Biochemist: The target is L-dopachrome isomerase from a bacterium, a member of the same enzyme family as the human cytokine MIF. The binder is an antibody Fv, a VH paired with a VL, and residues are numbered sequentially along each chain.
Target sequence: MPLMRVETNLELTAEQEKEKNAIFSTAVAEMLQKEEKWVMSLVESGRTLSFGGSVEPAAFVELKSIGLRETSCAPLSAQICALLHRELNIPADRVYIEFKDAERGFFGWNGGTFA
Starting design: VH: QVQLPESGPRLVKPSETLSLTCSVSGESISNSAYSWTWIRQHPGKGLEWIGNIYSRGTTRYSPSLKTRLTISIDTSKNQFYLRLNSATAADTAVYYCARFGYTFTAGLGGEWLDVVWGQGTTVTVSS VL: DIVMTQSPLSLPVTPGEPASISCRSSQSVQDSDDINVLDWYLQKPGQSPQLLIYLASNRASGVPDRFSGSGSGTYFTLKISRVEAEDVGVYYCMQDLRYPFTFGQGTKVEIK

Predicted starting complex, target first:
Amino acid sequence: MPLMRVETNLELTAEQEKEKNAIFSTAVAEMLQKEEKWVMSLVESGRTLSFGGSVEPAAFVELKSIGLRETSCAPLSAQICALLHRELNIPADRVYIEFKDAERGFFGWNGGTFA
Amino acid sequence: QVQLPESGPRLVKPSETLSLTCSVSGESISNSAYSWTWIRQHPGKGLEWIGNIYSRGTTRYSPSLKTRLTISIDTSKNQFYLRLNSATAADTAVYYCARFGYTFTAGLGGEWLDVVWGQGTTVTVSS
Amino acid sequence: DIVMTQSPLSLPVTPGEPASISCRSSQSVQDSDDINVLDWYLQKPGQSPQLLIYLASNRASGVPDRFSGSGSGTYFTLKISRVEAEDVGVYYCMQDLRYPFTFGQGTKVEIK
Repeated sequence: MPLMRVETNLELTAEQEKEKNAIFSTAVAEMLQKEEKWVMSLVESGRTLSFGGSVEPAAFVELKSIGLRETSCAPLSAQICALLHRELNIPADRVYIEFKDAERGFFGWNGGTFA
Repeated sequence: QVQLPESGPRLVKPSETLSLTCSVSGESISNSAYSWTWIRQHPGKGLEWIGNIYSRGTTRYSPSLKTRLTISIDTSKNQFYLRLNSATAADTAVYYCARFGYTFTAGLGGEWLDVVWGQGTTVTVSS
Repeated sequence: DIVMTQSPLSLPVTPGEPASISCRSSQSVQDSDDINVLDWYLQKPGQSPQLLIYLASNRASGVPDRFSGSGSGTYFTLKISRVEAEDVGVYYCMQDLRYPFTFGQGTKVEIK
């Protein structure tokens, strides 16, 4: 059920995107205590992206999941920022994260929903 | 092993600022998984959550205290702080600091609530 | 704010007998995955609170199995199957789903 999407202005090769995406998929599974078989992970590099009028390294992250509580968002933000700093060398103050809590009846898979 | 002693003046005059320190030992306050929390207990009454802070500075405050309340953190000193401006007799209480966090244990399939409380310190607001 | 209401507020008990404390919330304390984000604490005389039960039904480390939690949504129960003298104190339920976090008023358990 978890989906994490990372968009960045860093220029990564297709091989680097694949490598980082695999690392992020495992990290999301651990952070949310979900089985990785349900994790969808997406990395999009080379985006035309600025933050604060600057084109220095930056990222936008969307994390969507069922059971995503507001009280978990601050610690998850810290973990995602640490992950992006370690793997992409993007400083935490240049990362925006949008957290989306998904209702089971509005989250589809395999021709149905998770309701 | 983890200890959270509270310290600060035990007597505060009305209209002055109530200031407390929680000193964390046995672990680093920089752990991003935990919230560093203030809770108080008025004489003969129950527990009241005041607010919390994460190591990166994100705070949440009780709405009833928000206009007077500041919680701050100094990771280099391994401490976090409570400031409550314009104290009144209604602020007389035992003040606790606490560490709250859900932890994950691989292979056990569940969240654990990890909570550590300080000893509490009594603050009296009186002339 | 989610208001937590405990009953009874005072509970005299005889050692060896069962005890039951209820907690009602003004709104559901379930997250979107139906996890009940409700905890139980015991504050023994002269001590700081200690966690007994988290997420409605899980015993914290070192808590005897005579303590059990149950319930869902807006109504929860803490049970002590056989009260012991060391169980005296004030019991609090707490929700930590939504800010501000809130406690029940407390239930004072005493040996009669």
Where on the target does the binder sit?

Structural biologist: On a patch built around one helix and neighbouring loops. The helix offers Glu70, Thr71, Ala74, Pro75, Ala78 and Gln79. The loops offer Gln33, Ile66, Gly67, Leu68, Arg69, Ala102 and Arg104, and Asp101 lies on a strand. So there are small and greasy surfaces, two arginines and a couple of acids. Every verdict here on binding is computed, not measured: it reflects how a structure prediction model scored the modelled interface. The baseline is the best design so far, and a change is carried forward only if it is predicted to improve on it.

Biochemist: Trial 1 is Asp33Phe in VL, in CDR-L1. The old Asp33 forms salt bridges with the target's Lys34 and Arg104 and packs against Ile66. Does the variant represent an improvement?

Structural biologist: No, a regression, and a large one by prediction. The model finds no reliable placement for Phe33. The likely reason is charge: Asp33 faces two basic residues, and a neutral ring cannot pair with either. The starting design stays the baseline.

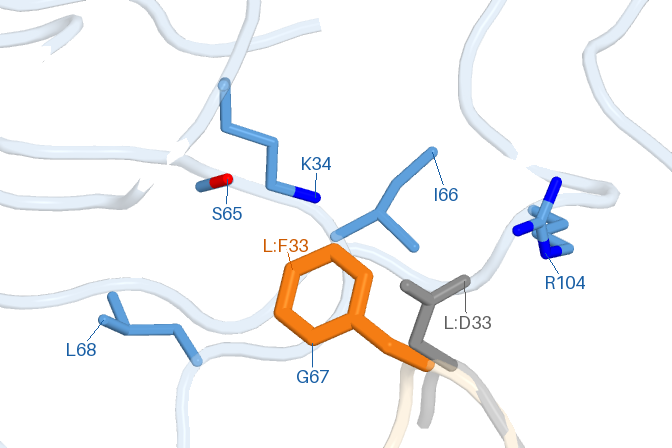
Close-up of VL Asp33Phe, the variant laid onto the earlier design's pose, with the old side chain gray, the new one orange and target residues including Lys34, Ile66 and Arg104 blue. Only one of the repeated predictions is pictured each time, with dashes for its possible hydrogen bonds; the text goes by what most predictions agree on, which may be fewer bonds.

Biochemist: Trial 2 is Phe101Ile in VL, in CDR-L3, where Phe101 packs against the target's Thr71. What does this do to binding?

Structural biologist: It is predicted to enhance it, so Ile101 enters the baseline. Oddly, Ile101 itself makes no steady contact with the target. The gains appear elsewhere: VH Arg56 packs against Ala78, the VL Ser32 side chain hydrogen-bonds to the backbone of Ala102, and the backbone of VL Asp96 hydrogen-bonds to Thr71. Perhaps the smaller side chain lets the interface resettle, but that is only an inference.

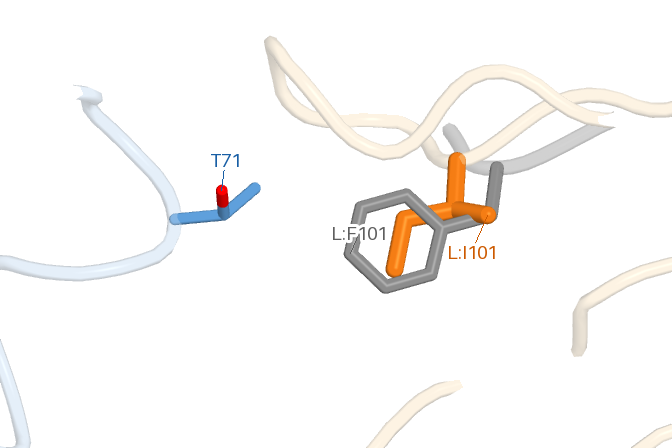
Close-up of VL Phe101Ile, with the target's Thr71.

Biochemist: Trial 3 is Leu97Asn in VL, also in CDR-L3. Leu97 packs against the target's Arg69. Is the variant worse at binding than the baseline?

Structural biologist: Yes, it is predicted to be plainly worse, and Leu97 stays. Asn97 has no dependable position in the model. Asn is about the size of Leu but polar, so the loss probably reflects a missing greasy surface against Arg69.

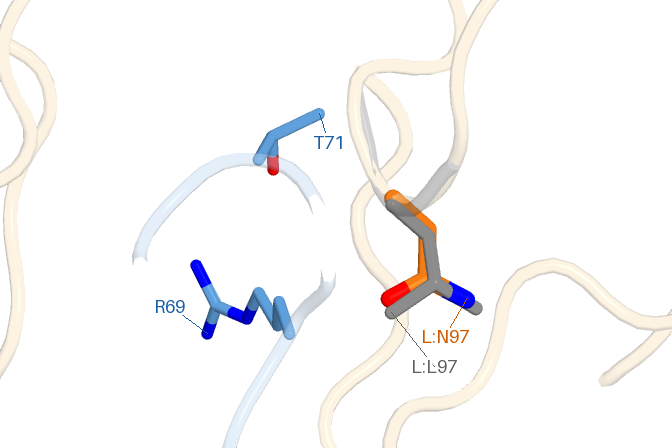
Close-up of VL Leu97Asn, with the target's Arg69 and Thr71.

Biochemist: Trial 4 pairs two CDR-L1 changes in VL, Asp31Glu and Ser32Gln. Asp31 packs against Arg69 and forms a salt bridge with it. The Ser32 side chain hydrogen-bonds to Asp101 and to the backbones of Gly67 and Ala102. Does the pair hurt binding?

Structural biologist: Yes, the model expects it to hurt badly, and the baseline is unchanged. Neither new residue is placed with confidence. Glu31 keeps the negative charge, so lost charge is not the explanation; both replacements are longer, and size may be the problem. The trial cannot say which change matters more.

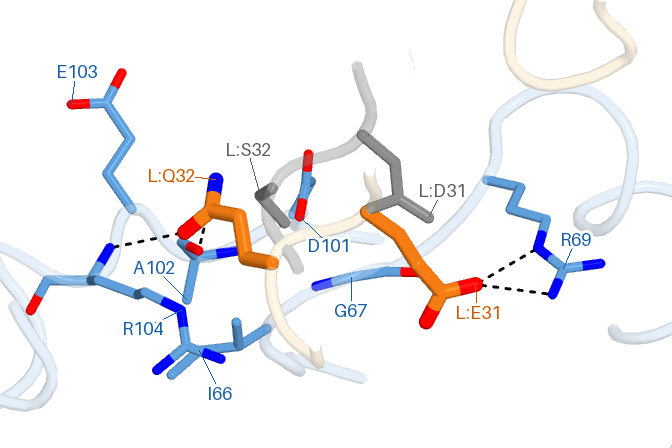
Close-up of VL Ser32Gln and Asp31Glu, with target residues including Gly67, Arg69, Asp101 and Ala102.

Biochemist: Trial 5 moves to VH, with Glu111Trp in CDR-H3. Glu111 forms a salt bridge with the target's Arg69. How would you characterise the outcome?

Structural biologist: Unchanged binding, as far as the prediction can tell, so Glu111 stays. Trp111 gives up the salt bridge, but its backbone hydrogen-bonds to Arg69. Around it, VH Tyr102 now packs against Thr71, while VH Tyr54 loses its hydrogen bond to the Thr71 backbone and VH Arg56 leaves Ala78. Gains and losses seem to offset each other.

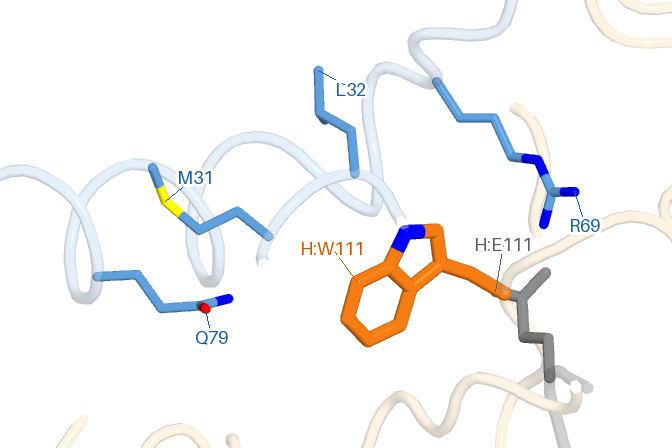
Close-up of VH Glu111Trp, the old binder laid onto the new pose, with target residues including Arg69 and Gln79.

Biochemist: Trial 6 is Phe104Gly in VH, again in CDR-H3. Phe104 packs against the target's Gln33. Might this variant be expected to bind more poorly?

Structural biologist: No; binding should be similar, according to the model. The change is not carried forward. Gly104 has no side chain to pack, but its backbone hydrogen-bonds to Gln33, which may make up for the lost ring.

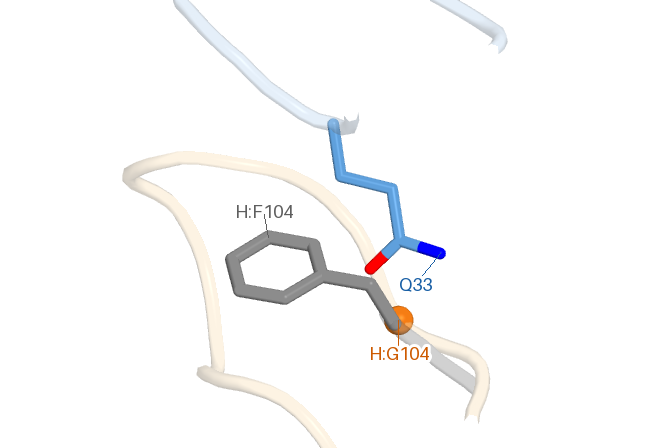
Close-up of VH Phe104Gly, with the target's Gln33.

Biochemist: Trial 7 is Asp31Asn in VL, on its own. Asp31 still packs against Arg69 and holds it in a salt bridge. Is this an improvement?

Structural biologist: No, a regression, with much weaker binding predicted. Asp31 stays. Asn is nearly the same size as Asp but uncharged, and the model no longer places residue 31 reliably. That points to the negative charge opposite Arg69 as the feature that matters.

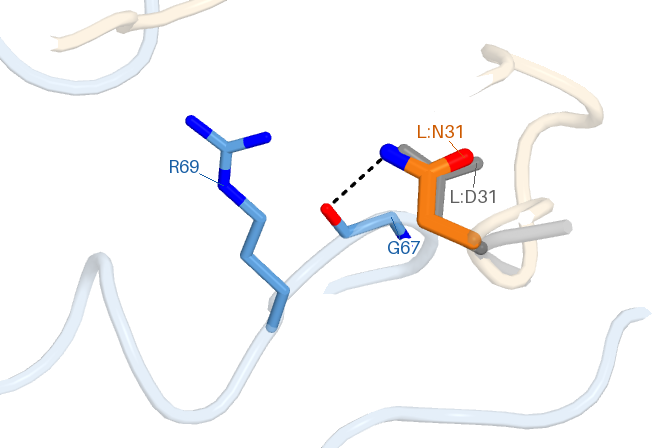
Close-up of VL Asp31Asn, with the target's Gly67 and Arg69.

Biochemist: Trial 8 combines Tyr102Glu in VH with Leu97Ala and Tyr99Ile in VL. Tyr102 only grazes Arg69, and Leu97 packs against it. Tyr99 packs against Glu70 and Thr71, and its backbone hydrogen-bonds to Glu70. What does the trio do?

Structural biologist: It impairs binding severely in the prediction, and the baseline holds. None of the three new residues finds a trustworthy position. Both VL changes remove side-chain bulk, and Ile99 also lacks an aromatic ring, which may weaken the packing. The blame cannot be divided among the three.

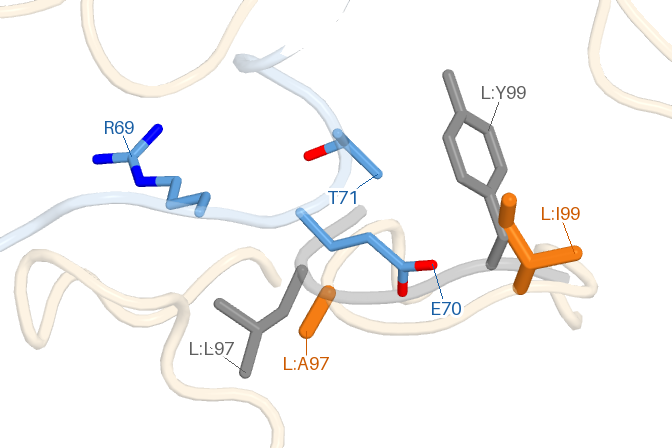
Close-up of VL Tyr99Ile and Leu97Ala, the variant laid onto the earlier design's pose, with the target's Arg69, Glu70 and Thr71.

Biochemist: Trial 9 joins Ser32Tyr in VH, in CDR-H1, with Ile35Val in VL, in CDR-L1. Ser32 lies at the edge of Pro75, Ala78 and Gln79, and Ile35 just brushes Arg69. Is the double variant worse than the baseline?

Structural biologist: No, it is predicted to be better, and both changes join the baseline. VH Tyr32 now packs against Ala78, although VH Arg56 gives up its own packing there. VL Val35 still only brushes Arg69. A larger aromatic side chain beside the helix is a plausible source of the gain, but the two changes are not separated.

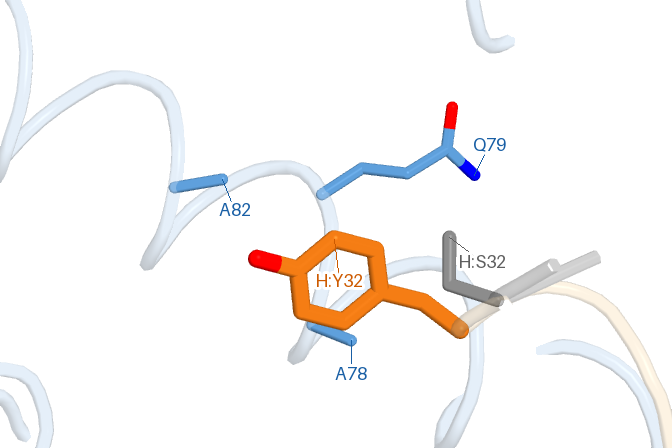
Close-up of VH Ser32Tyr, with the target's Ala78, Gln79 and Ala82.

Biochemist: Trial 10 takes Arg60Lys and Phe104Pro in VH with Tyr99Gly in VL. Arg60, in CDR-H2, forms a salt bridge with Glu70. Phe104 packs against Gln33, and Tyr99 has the Glu70 and Thr71 contacts described before. Does the combination hurt binding?

Structural biologist: Yes, the predicted loss is large, and all three original residues stay. The model cannot position any of the replacements confidently. Lys60 keeps a positive charge, whereas Gly99 loses the whole aromatic side chain, so lost packing at 99 may contribute. The trial does not isolate it.

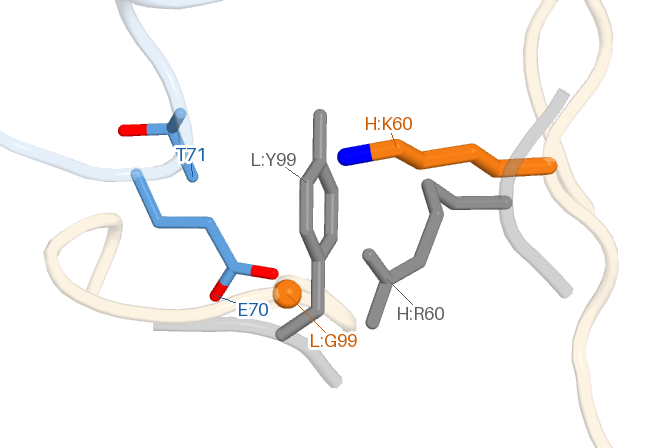
Close-up of VL Tyr99Gly and VH Arg60Lys, with the target's Glu70 and Thr71.

Biochemist: Trial 11 has Tyr32Ser and Phe104Leu in VH, plus Arg98Lys in VL. Tyr32 packs against Ala78, Phe104 against Gln33, and Arg98 sits at the fringe of Glu70 and Thr71. How does binding come out?

Structural biologist: Impaired, by a plain margin in the prediction, so the baseline keeps its residues. VH Leu104 still packs against Gln33, and VL Lys98 stays at the fringe. VH Ser32 falls back to grazing the helix. VH Arg56 returns to Ala78, but the VL Ser32 backbone loses a hydrogen bond to Arg104. The smaller residue at VH 32 is a likely contributor, though not a proven one.

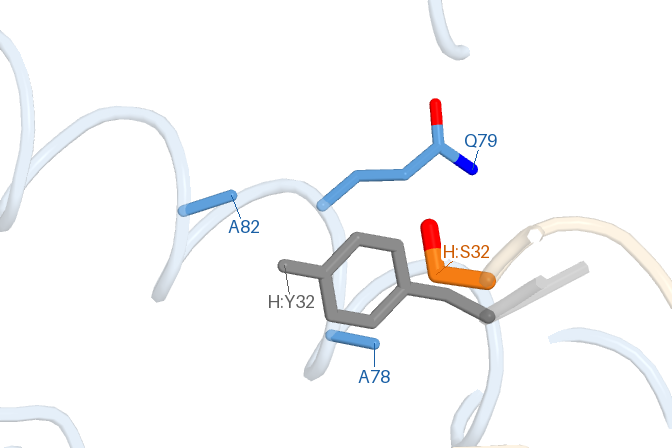
Close-up of VH Tyr32Ser, with the target's Ala78, Gln79 and Ala82.

Biochemist: Trial 12 makes three VL changes: Asp31Glu, Asp33Asn and Tyr99Asp. Asp31 packs against Gly67 and Arg69 and forms a salt bridge with Arg69. Asp33 pairs with Lys34 and Arg104 and packs against Ile66. Tyr99 has its usual contacts with Glu70 and Thr71. Might this variant bind more poorly?

Structural biologist: Yes, much poorer binding is expected, and nothing is carried forward. All three positions lose a reliable placement. Asn33 lacks the charge that pairs with two basic residues, and Asp99 puts a negative charge near the acidic Glu70. Either could contribute, but the trial cannot apportion the loss.

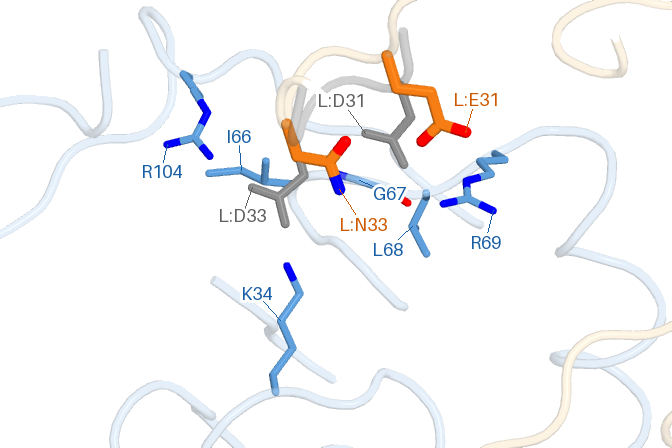
Close-up of VL Asp33Asn and Asp31Glu, the variant laid onto the earlier design's pose, with target residues including Lys34, Ile66, Arg69 and Arg104.

Biochemist: Trial 13 combines Ala33Phe in CDR-H1 and Leu108Lys in CDR-H3, both in VH, with Ile101Phe in VL. Ala33 just reaches Pro75, while Leu108 and Ile101 have no steady contact with the target. Is this an improvement?

Structural biologist: Yes, an improvement by prediction, and all three changes enter the baseline. VL Phe101 packs against Thr71 again, and VH Tyr32 adds packing against Pro75. VH Phe33 still just reaches Pro75, and VH Lys108 touches nothing on the target. There are losses too: the VL Ser32 backbone hydrogen bond to Arg104, and the salt bridges from VL Asp33 to Lys34 and from VL Asp34 to Arg104. The contacts therefore do not fully explain the gain, and no single change can claim it.

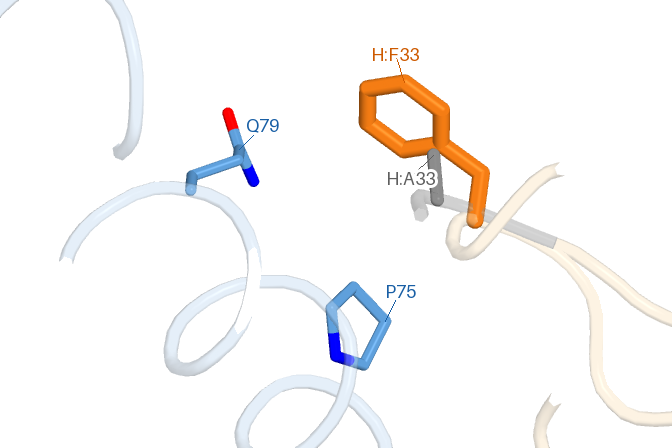
Close-up of VH Ala33Phe, with the target's Pro75 and Gln79.

Biochemist: Trial 14 sets Tyr102Gly and Glu111Leu in VH beside Asp33Ser in VL. Tyr102 skims Arg69, Glu111 forms a salt bridge with Arg69, and Asp33 now pairs with Arg104 while packing against Ile66. What happens to binding?

Structural biologist: The trio is predicted to impair it strongly, and the baseline stands. No replacement settles into a credible position. Two acids facing arginines become neutral at once, so lost charge pairing is a reasonable inference, but the shares are unknown.

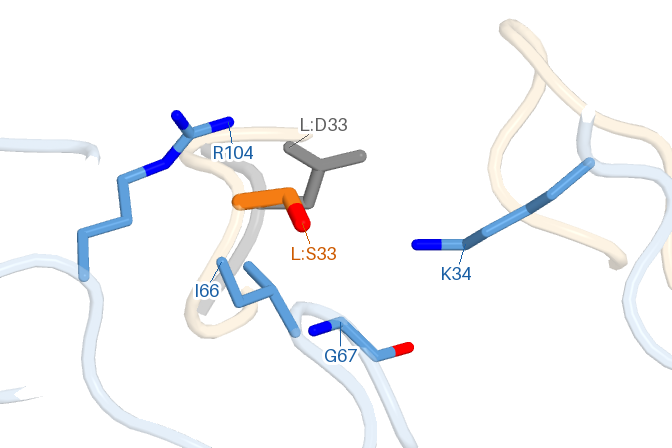
Close-up of VL Asp33Ser, with the target's Lys34, Ile66, Gly67 and Arg104.

Biochemist: Trial 15 is Tyr32Thr in VH with Asp33Ile in VL. Tyr32 packs against Pro75, Ala78 and Gln79; Asp33 keeps its salt bridge with Arg104 and its packing on Ile66. Is the pair worse than the baseline?

Structural biologist: Yes, far worse in the model's estimate, and both old residues remain. Neither new side chain is placed dependably. Ile33 is greasy but uncharged, so it cannot answer Arg104, and Thr32 is much smaller than Tyr. Both may matter.

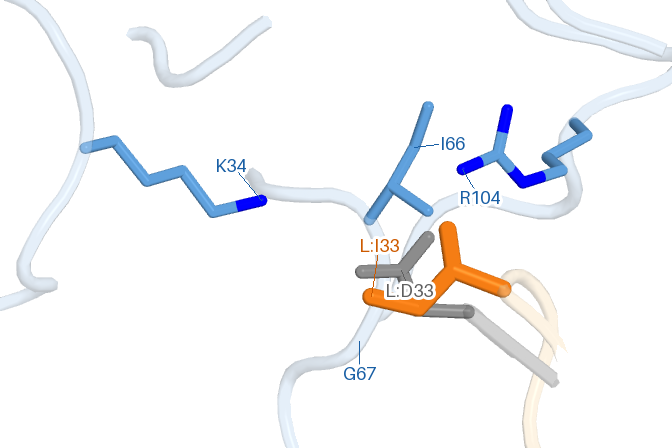
Close-up of VL Asp33Ile, the variant laid onto the earlier design's pose, with the target's Lys34, Ile66, Gly67 and Arg104.

Biochemist: Trial 16 is a single VL change, Phe101Tyr. Phe101 packs against Thr71. Does adding a hydroxyl there hurt binding?

Structural biologist: Yes, it is predicted to hurt a great deal, so Phe101 stays. Tyr101 still packs against Thr71, but neighbouring VL Tyr99 loses its own packing there. The added polar group may disturb this small cluster, though the contacts alone hardly account for so large a drop.

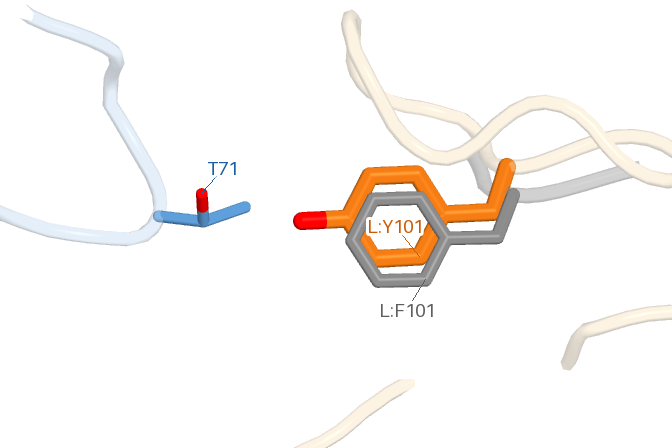
Close-up of VL Phe101Tyr, with the target's Thr71.

Biochemist: Trial 17 is Arg98Lys in VL, alone. In the present baseline Arg98 has no steady contact with the target. How would you characterise the result?

Structural biologist: Unchanged binding is predicted, and Arg98 is kept. Lys98 makes no steady contact either. Swapping one positive residue for another away from the interface would be expected to matter little.

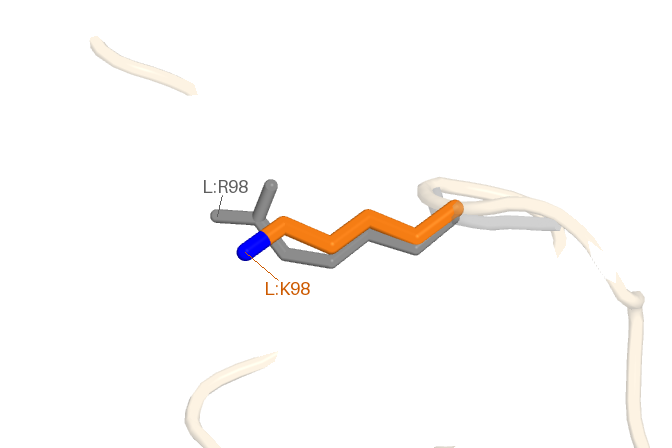
Close-up of VL Arg98Lys, with no target residue close enough to be drawn.

Biochemist: Which design stands as the overall best?

Structural biologist: The one from trial 13. Relative to the start it carries Ser32Tyr, Ala33Phe and Leu108Lys in VH and Ile35Val in VL; VL residue 101 is back to Phe. It is predicted to bind far better than the start, though the model is only moderately confident in the interface.
Final design: VH: QVQLPESGPRLVKPSETLSLTCSVSGESISNYFYSWTWIRQHPGKGLEWIGNIYSRGTTRYSPSLKTRLTISIDTSKNQFYLRLNSATAADTAVYYCARFGYTFTAGKGGEWLDVVWGQGTTVTVSS VL: DIVMTQSPLSLPVTPGEPASISCRSSQSVQDSDDVNVLDWYLQKPGQSPQLLIYLASNRASGVPDRFSGSGSGTYFTLKISRVEAEDVGVYYCMQDLRYPFTFGQGTKVEIK

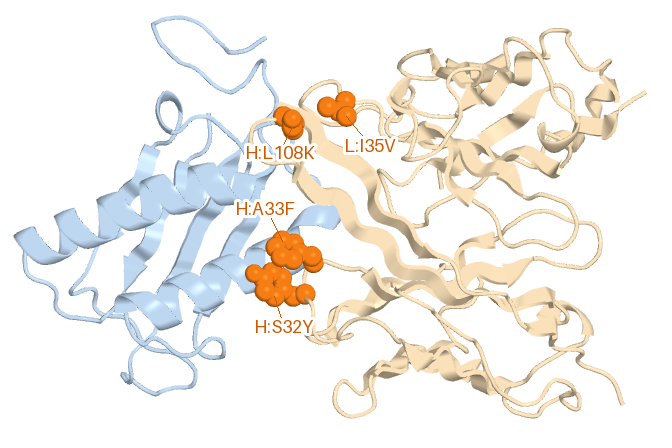
The whole final complex, target pale blue and binder pale orange, with the side chains that differ from the start as orange spheres.

Biochemist: So what does this target want from a binder?

Structural biologist: Above all, the predictions favor acids in CDR-L1. VL Asp31 faces Arg69, and losing its charge alone is costly; Glu there appears only in losing combinations. VL Asp33 faces Arg104, sometimes Lys34 too, and every neutral replacement tried goes with a large loss, though only Phe is tested alone. VL Ser32 makes several hydrogen bonds, but its one replacement, Gln, comes paired with another change.

In CDR-L3, the predictions favor a greasy Leu97 against Arg69 and an aromatic Tyr99 beside Glu70 and Thr71, with the case for Tyr99 resting on combinations only. Position 101 depends on context: Ile beats Phe in the starting design, Phe returns within a winning trio, and Tyr does badly.

On VH, Tyr32 suits the helix surface of Pro75, Ala78 and Gln79, although it is never tested alone. Arg60 pairs with Glu70, and Tyr54 reaches Thr71, Ala74 and Pro75; the first is changed only in company and the second not at all. CDR-H3 looks more forgiving, since Phe104Gly and Glu111Trp each leave predicted binding about level. What to avoid is neutralising the CDR-L1 acids, putting a polar residue at VL 97, or adding a hydroxyl at VL 101.